Mutating an antibody Fv against a PhoU domain-containing protein

The target is a PhoU domain-containing protein from a marine sediment metagenome. Its site is helical, combining charged and polar side chains with a few nonpolar ones.

Target sequence: MAGNTRGKLKEQFEGMHRNFEWITYHLQQSLELIKEHKPELSNAIKALHKGAQAMDELARNIYHEI

Starting Fv: VH: EVQLVESGGGLVQPGGSLRLSCAASGYTFSKAYHHWVRQAPGKGLEWVARVDAKSGDTSYNQKFKGRFTLSVDNSKNTAYLQMNSLRAEDTAVYYCARDLLLWWGQGTLVTVSS VL: DIQMTQSPSSLSASVGDRVTITCRSSQSVTFGGIINFLHWYQQKPGKAPKLLIYTADNLQSGVPSRFSGSGSGTDFTLTISSLQPEDFATYFCSQALDLPYTFGQGTKVEIK

Computed backbone of the complex, before any changes:
């Protein structure tokens, strides 16, 4: 039924948000571990973490516009 | 339509406390980020805090660390800013905003004076 | 913190003029070489900021097409192609990549 495209899009963006939750979790764990192993990479991991949070927030704005 | 309505502003003495509310409608409140931004009279805009309404996770501008607390009540579609130990320099219009600061309320004035 | 600097701080212009406002960030606000977390707002006295342009070059719904944005990295531009009486206001840029989110100091556009 072609009339549920909005609902299908919302499901995709809900899934994207769950993936961002997992990405954020792994980035947080990596920040703790990298201090003990190769601390010079901390800034790169922090940059990735900031970008992931900003992308998640943008994805949520799109979700609300669907 | 998306609406964000701030309330709870007013006159308070230095050292006092005030709780601001942001009542939201027109979107799924519990699946959004909510922000507070302030503007002192004649001054620019200053980001205060953000909360992820789904997880409850908060982030604060370090300038306000320990004095301001942002929370949500998803059953009321409302975000709150608890402001403690207020100072004269906290005098500002306080706006709530949604996701990347893309939607704004009309603001509520907080005046801190002796 | 990412510092946002606008130029000019103020300008005087006539109805029909082309107006250009620039915003520079102290660090890149472009993520992955693709997404510019840079927004433009209009604010009139006593009113809340109103979103004009999000992510550098996307026009917000309901905003007139005379407004446009461009740029990437650290250098961004808001353009008003033909200034109208209702466009006399203060314009702000903001970055929303890195916390704390920060704003330019504003550009006041005044009637000549």
């Amino acid at each position: 039924m072609a009339g549920n495209t909005r609902g299908k899009l919302k499901e995709q963006f809900e899934g994207m948000h769950r993936n961002f939750e997992w990405i954020t979790y792994h980035l947080q764990q990596s920040l703790e571990l990298i201090k003990e192993h190769k601390p010079e990479l901390s800034n790169a991991i922090k940059a990735l973490h900031k970008g992931a949070q900003a992308m998640d927030e943008l994805a949520r704005n799109i979700y609300h516009e669907i | 339509e998306v609406q964000l309505v701030e309330s709870g502003g007013g006159l308070v003495q230095p050292g006092g406390s005030l709780r601001l509310s942001c009542a939201a409608s027109g979107y799924t409140f519990s699946k959004a980020y909510h922000h507070w931004v302030r503007q002192a009279p004649g001054k620019g805009l200053e980001w205060v805090a953000r909360v992820d309404a789904k997880s409850g996770d908060t982030s604060y501008n370090q300038k306000f660390k320990g004095r301001f607390t942002l929370s949500v009540d998803n059953s009321k579609n409302t975000a709150y800013l608890q402001m403690n130990s207020l100072r004269a320099e906290d005098t500002a219009v306080y706006y709530c905003a949604r996701d990347l600061l893309l939607w704004w309320g009309q603001g509520t004035l907080v005046t801190v004076s002796s | 913190d990412i510092q946002m600097t606008q130029s000019p701080s103020s300008l005087s212009a006539s109805v029909g003029d082309r107006v250009t406002i620039t915003c520079r960030s102290s660090q890149s606000v472009t993520f992955g070489g693709i997404i510019n977390f840079l927004h433009w707002y209009q604010q009139k006295p006593g009113k809340a900021p109103k979103l004009l342009i999000y992510t550098a070059d996307n026009l917000q719904s309901g905003v007139p097409s005379r407004f446009s944005g461009s740029g990437s990295g650290t250098d961004f531009t808001l353009t008003i192609s033909s200034l109208q009486p209702e466009d006399f206001a203060t314009y702000f840029c903001s970055q929303a990549l890195d916390l704390p989110y920060t704003f330019g100091q504003g550009t006041k556009v005044e009637i000549k």

All structures and outcomes here come from computation, not from experiment. Numbering runs sequentially along each chain rather than by an antibody scheme. Binder residues are marked heavy or light, and unmarked residues belong to the target. Each step modifies the current lead, initially the starting Fv, and is compared with it.

Problem 1. Heavy D99, in CDR-H3, rests against R60 and N61, near the like charge of E57. Explain whether heavy D99→Y is predicted to gain or lose affinity.

Solution. It loses predicted affinity. No reliable binding pose emerges, perhaps because the ring is too bulky here.

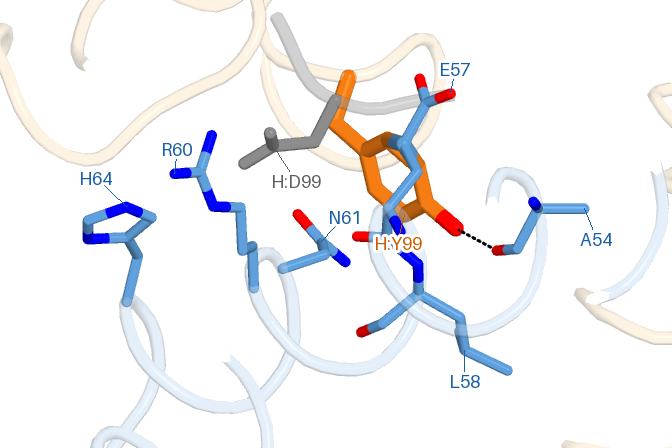
Heavy D99→Y near E57, R60 and N61, with the old side chain gray, the new one orange and target residues blue. Each close-up shows one of several predicted models, with close polar atoms joined by dashes; some don't hold up in repeat predictions, and the text doesn't count them.

Problem 2. Heavy A32 touches H64, while heavy L100 contacts E57 and L58, its backbone hydrogen-bonding to E57. Is heavy A32→P/L100→F likely to make the binder stickier?

Solution. No, likely less sticky. The complex cannot be modelled with confidence. Proline may distort CDR-H1, or phenylalanine may crowd the helix.

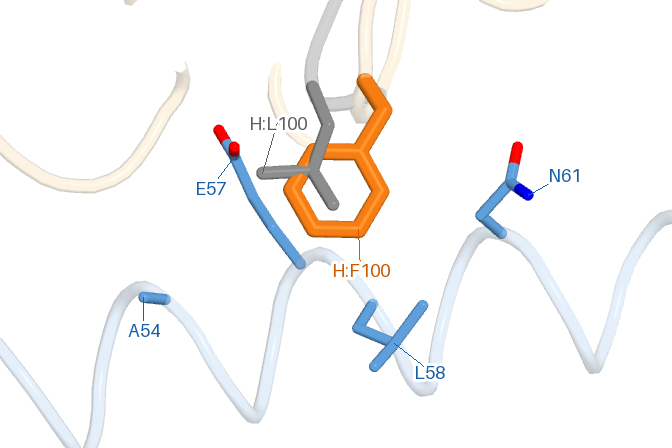
Heavy L100→F beside E57, L58 and N61.

Problem 3. Heavy L100 lies against E57 and L58. Tighter or looser predicted binding after heavy L100→I?

Solution. Tighter in the model, and this becomes the current lead. Isoleucine gives up the backbone bond to E57 but also reaches N61. Heavy D99 and the heavy T28 backbone gain hydrogen bonds to H64, while heavy K31 loses those to Y63 and H64, and heavy R98 its bond to N61. Earlier branching at the same size probably seats the loop better.

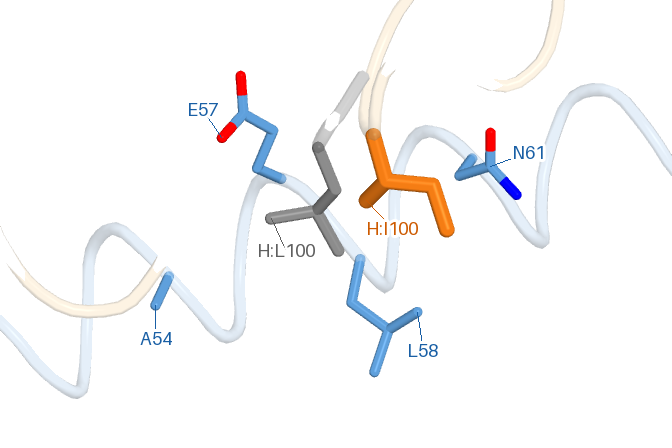
Heavy L100→I beside E57, L58 and N61.

Problem 4. Heavy K54, in CDR-H2, touches H17 and forms a salt bridge with E21. Light F37, in CDR-L1, covers A54 and M55. Explain whether heavy K54→H/light F37→W should gain or lose affinity.

Solution. It is predicted to lose affinity. Histidine hydrogen-bonds to E21 and tryptophan extends to L58, but heavy H35 loses its bond to E57 and light F31 leaves M55. The larger ring may displace its neighbors, though either mutation could be responsible.

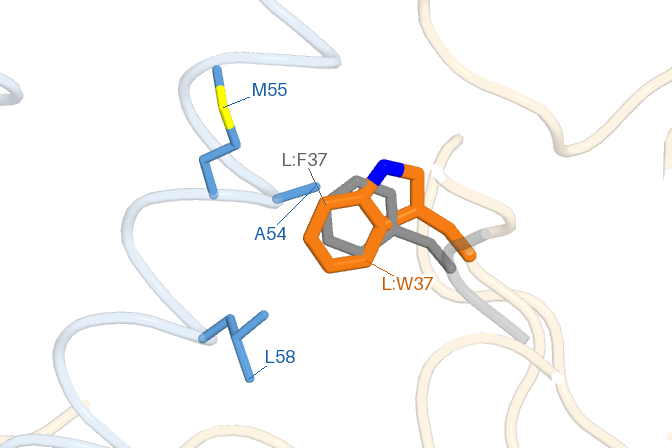
Light F37→W with A54, M55 and L58.

Problem 5. Heavy S55 has no steady target contact. Heavy D99 touches R60 and N61 and hydrogen-bonds to H64. Is heavy S55→E/D99→N likely to make the binder stickier?

Solution. No, likely less sticky. Asparagine preserves the aspartate's contacts, but glutamate lands against the like-charged E21, and heavy K54 loses both H17 and E21. Disrupting that lysine's contacts with nothing in return is a plausible cost.

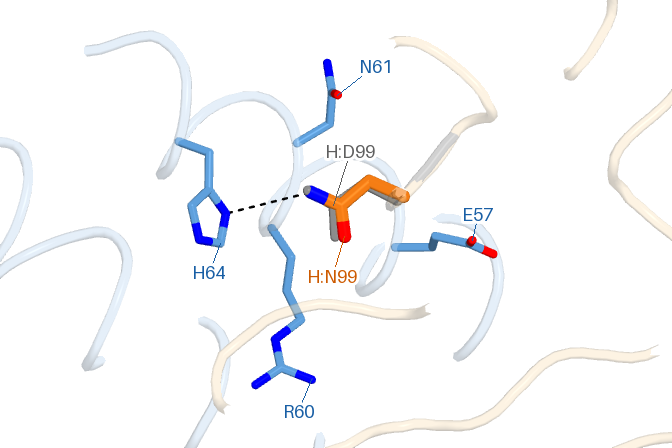
Heavy D99→N among R60, N61 and H64.

Problem 6. Heavy A32 only grazes H64, and light D98, in CDR-L3, forms a salt bridge with K50. Tighter or looser predicted binding after heavy A32→H/light D98→Q?

Solution. Much looser, by prediction, with no dependable pose. Glutamine cannot supply the charge for K50, and histidine may not fit the alanine's space.

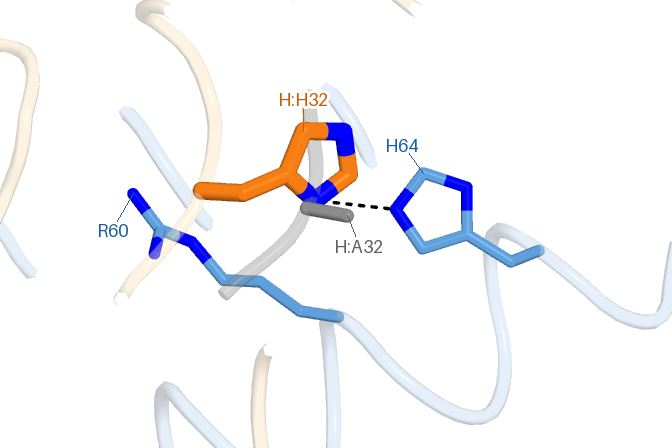
Heavy A32→H near R60 and H64.

Problem 7. Heavy Y27 leans on H64, and light F31 on G51 and M55. Explain whether heavy Y27→T/light F31→R should gain or lose affinity.

Solution. It loses a great deal of predicted affinity, and its placement is uncertain. Both mutations remove aromatic packing, and arginine probably suits the nonpolar G51 and M55 surface poorly.

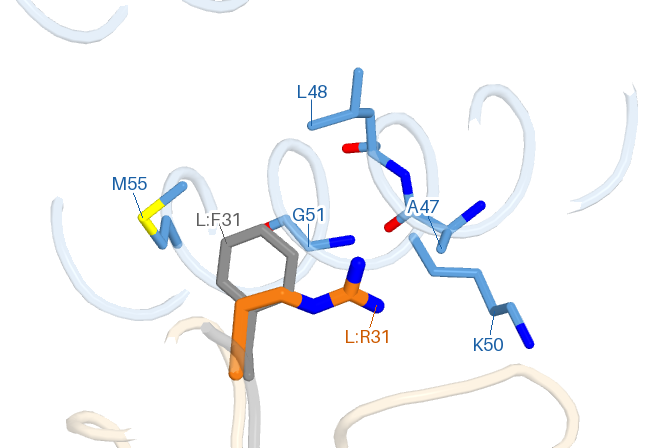
Light F31→R, overlaid on the earlier design's pose, near K50, G51 and M55.

Problem 8. Heavy D99 touches R60 and N61 and bonds to H64. Heavy L102, also in CDR-H3, lies against N61 and E65. Is heavy D99→N/L102→N likely to make the binder stickier?

Solution. Yes, likely stickier, and both mutations join the current lead. Heavy N99 adds a hydrogen bond to the R60 backbone. Heavy N102 bonds to N61 and E65, while heavy W103 releases E65. Elsewhere, heavy D52 bonds to H17 and light T55 reaches L58. Amides can both donate and accept hydrogen bonds, which plausibly suits this polar patch, but neither mutation can be credited alone.

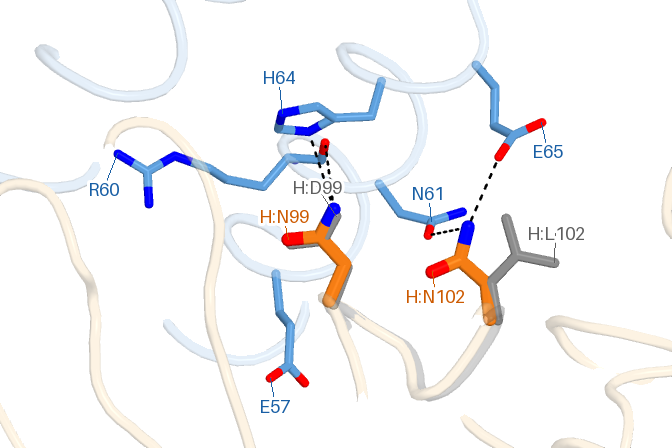
Heavy D99→N/L102→N with R60, N61, H64 and E65.

Problem 9. Heavy K54 touches H17 and pairs with E21. Heavy N99 bonds to H64 and the R60 backbone. Tighter or looser predicted binding after heavy K54→S/N99→D?

Solution. Far looser in the model. Serine bonds to H17 but cannot form the salt bridge. Aspartate loses the R60 backbone bond, and heavy N102 loses its E65 bond and its packing against N61. The cost may come from unsettling CDR-H3 while also removing a charge pair.

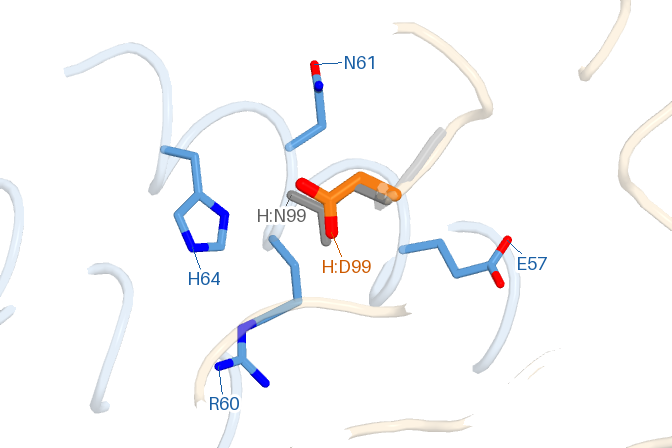
Heavy N99→D among R60, N61 and H64.

Problem 10. Heavy R98, in CDR-H3, touches H64 and forms a salt bridge with E65. Light F31 covers G51 and M55. Explain whether heavy R98→P/light F31→H should gain or lose affinity.

Solution. Predicted affinity falls sharply, and no trustworthy pose is found. Proline removes the charge and constrains the loop, while histidine puts a more polar ring on a nonpolar surface. Either could matter.

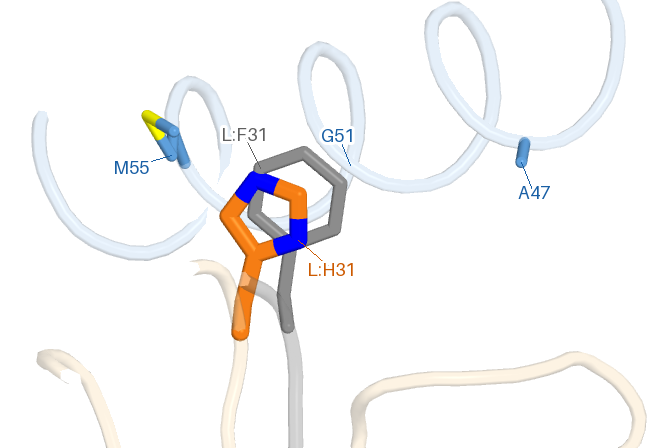
Light F31→H near A47, G51 and M55.

Problem 11. Heavy A32 brushes R60 and H64, and heavy H35, also in CDR-H1, hydrogen-bonds to E57. Is heavy A32→W/H35→Y likely to make the binder stickier?

Solution. No, likely much less sticky. The model cannot place the binder reliably. Both side chains grow, so crowding is a reasonable guess: a faint contact need not mean spare room.

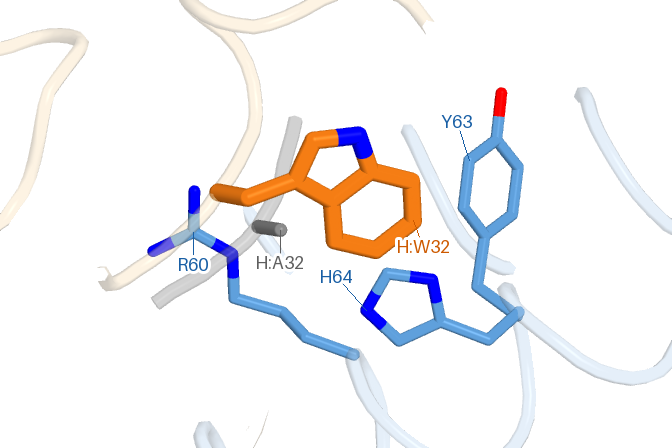
Heavy A32→W near R60, Y63 and H64.

Problem 12. Heavy Y27 rests against H64, and heavy I100 against E57, L58 and N61. Tighter or looser predicted binding after heavy Y27→N/I100→Y?

Solution. Much looser, as computed, without a convincing pose. This echoes earlier losses on removing the heavy Y27 ring or putting a ring at heavy 100, though each came with a second mutation.

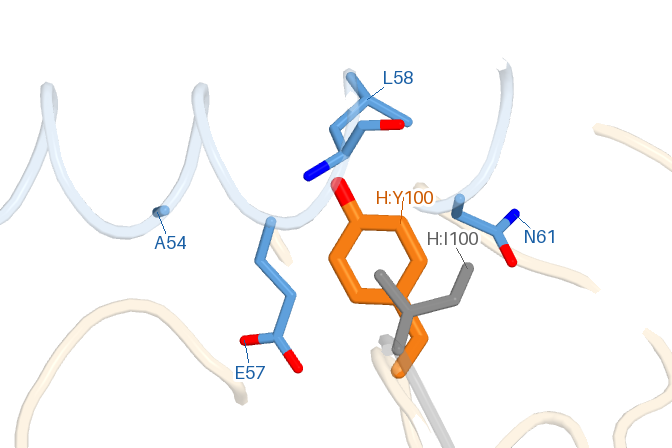
Heavy I100→Y beside E57, L58 and N61.

Problem 13. Heavy Y33, in CDR-H1, spans D56, E57 and R60 and hydrogen-bonds to D56. Light I35 touches M55. Explain whether heavy Y33→I/light I35→L should gain or lose affinity.

Solution. It loses predicted affinity. Leucine keeps the M55 contact, but heavy I33 no longer reaches D56, and heavy D52 loses its bond to H17. The tyrosine's missing reach and hydroxyl are the likelier cause.

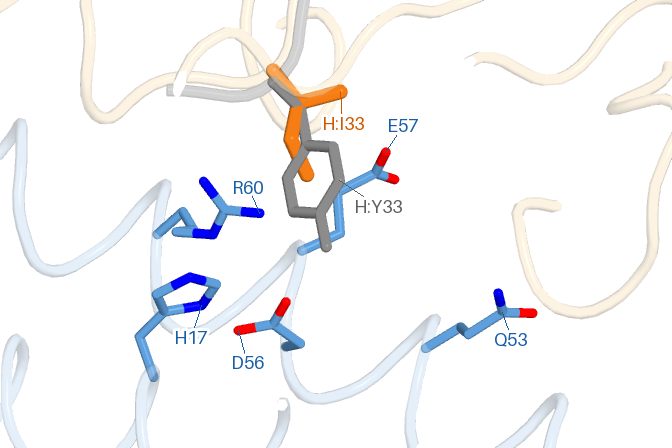
Heavy Y33→I with D56, E57 and R60.

Problem 14. Heavy K54 touches H17 and pairs with E21. Light Y101, in CDR-L3, touches and hydrogen-bonds to E57. Is heavy K54→E/light Y101→K likely to make the binder stickier?

Solution. Yes, likely stickier, and both mutations pass into the current lead. Heavy E54 switches partners to form a salt bridge with R60, and light K101 forms one with E57. Heavy Y33 gains H17, though heavy N99 loses its R60 backbone bond. Better charge matching probably explains the gain, but the two contributions cannot be separated.

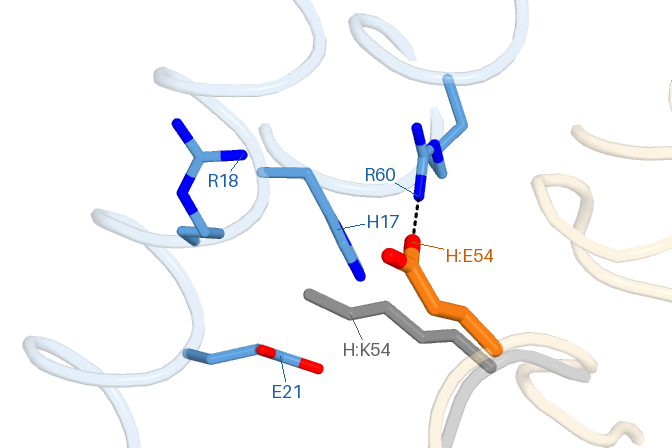
Heavy K54→E with H17, E21 and R60.

Problem 15. Heavy S55, in CDR-H2, now just skims E21. Tighter or looser predicted binding after heavy S55→E?

Solution. Neither, really, in the model, so the current lead stands. Glutamate lies against E21, and the added contact may offset the repulsion. Unlike in step 5, there is no heavy K54 salt bridge to disrupt.

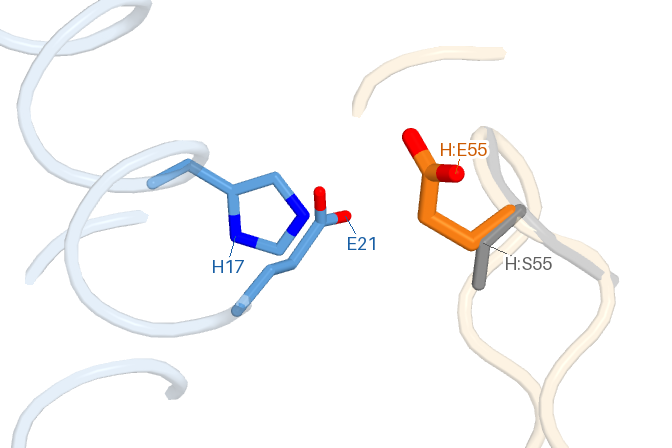
Heavy S55→E near H17 and E21.

Problem 16. Heavy D52, in CDR-H2, bonds to H17 but sits near the like charges of E21 and D56. Heavy S55 skims E21. Explain whether heavy D52→S/S55→E should gain or lose affinity.

Solution. Neither; predicted affinity is about conserved, and the current lead stays. Serine hardly reaches H17, and glutamate takes over that hydrogen bond while lying near E21. One acid seems simply to stand in for another.

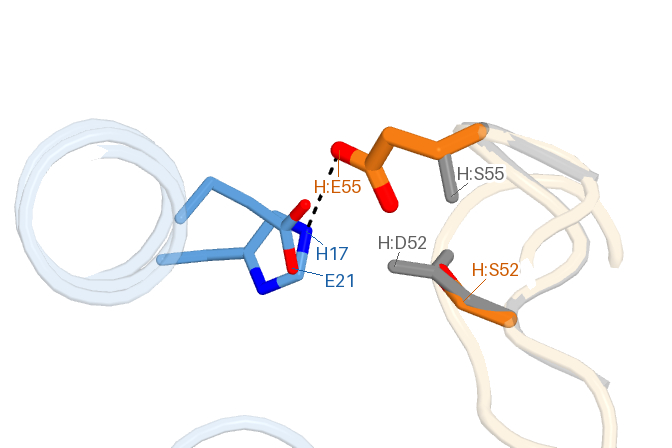
Heavy D52→S/S55→E near H17 and E21.

Problem 17. Heavy D52 bonds to H17, and heavy N102 to N61 and E65. Is heavy D52→Y/N102→T likely to make the binder stickier?

Solution. No, likely unchanged, so neither mutation is kept. Tyrosine touches H17 and bonds to R60, and heavy N99 regains its R60 backbone bond. However, heavy E54 loses its salt bridge, heavy Y33 leaves H17, and threonine bonds to N61 but not E65. The gains and losses appear to cancel.

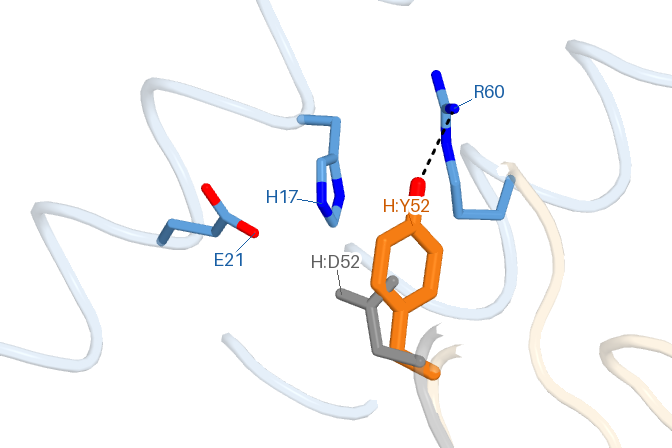
Heavy D52→Y with H17, E21 and R60.

The best design is the lead from step 14, carrying heavy K54→E/D99→N/L100→I/L102→N and light Y101→K. Its interface is modelled with confidence, and it is predicted to bind far better than the starting Fv.

Final Fv: VH: EVQLVESGGGLVQPGGSLRLSCAASGYTFSKAYHHWVRQAPGKGLEWVARVDAESGDTSYNQKFKGRFTLSVDNSKNTAYLQMNSLRAEDTAVYYCARNILNWWGQGTLVTVSS VL: DIQMTQSPSSLSASVGDRVTITCRSSQSVTFGGIINFLHWYQQKPGKAPKLLIYTADNLQSGVPSRFSGSGSGTDFTLTISSLQPEDFATYFCSQALDLPKTFGQGTKVEIK

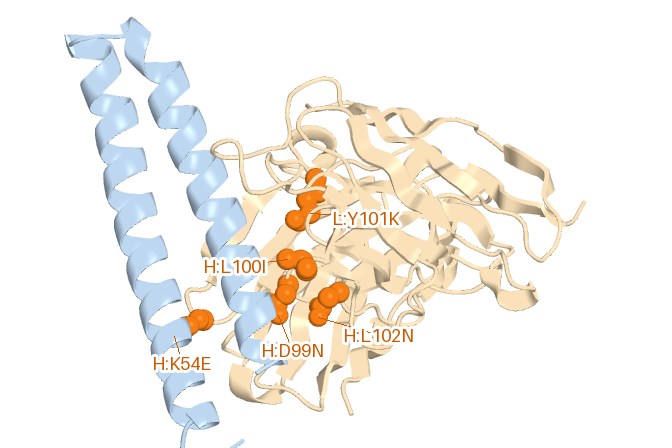
The final complex, with the target pale blue, the binder pale orange and side chains that differ from the start as orange spheres.

The predictions favor a binder that matches this target's charges. E57 is met by heavy R50, heavy H35 and light K101, E65 by heavy R98, and E14 by heavy K31. Acids at heavy 54 and light 98 answer R60 and K50. In CDR-H3, the favored combination is a branched aliphatic isoleucine at heavy 100, against L58, with asparagines at heavy 99 and 102 bonding to N61, H64 and E65.

They also favor keeping tyrosines at heavy 27 for H64 and heavy 33 for D56, and nonpolar side chains at light 31, 35 and 37 around M55. Heavy 52 and 55 tolerate some change in the final background, without predicted benefit.

The clearest thing to avoid is tyrosine at heavy 99. With less certainty, since these mutations came in pairs, the predictions disfavor rings at heavy 100, replacing the small heavy A32, enlarging heavy H35 or light F37, proline at heavy 98, and polar or charged replacements for light F31.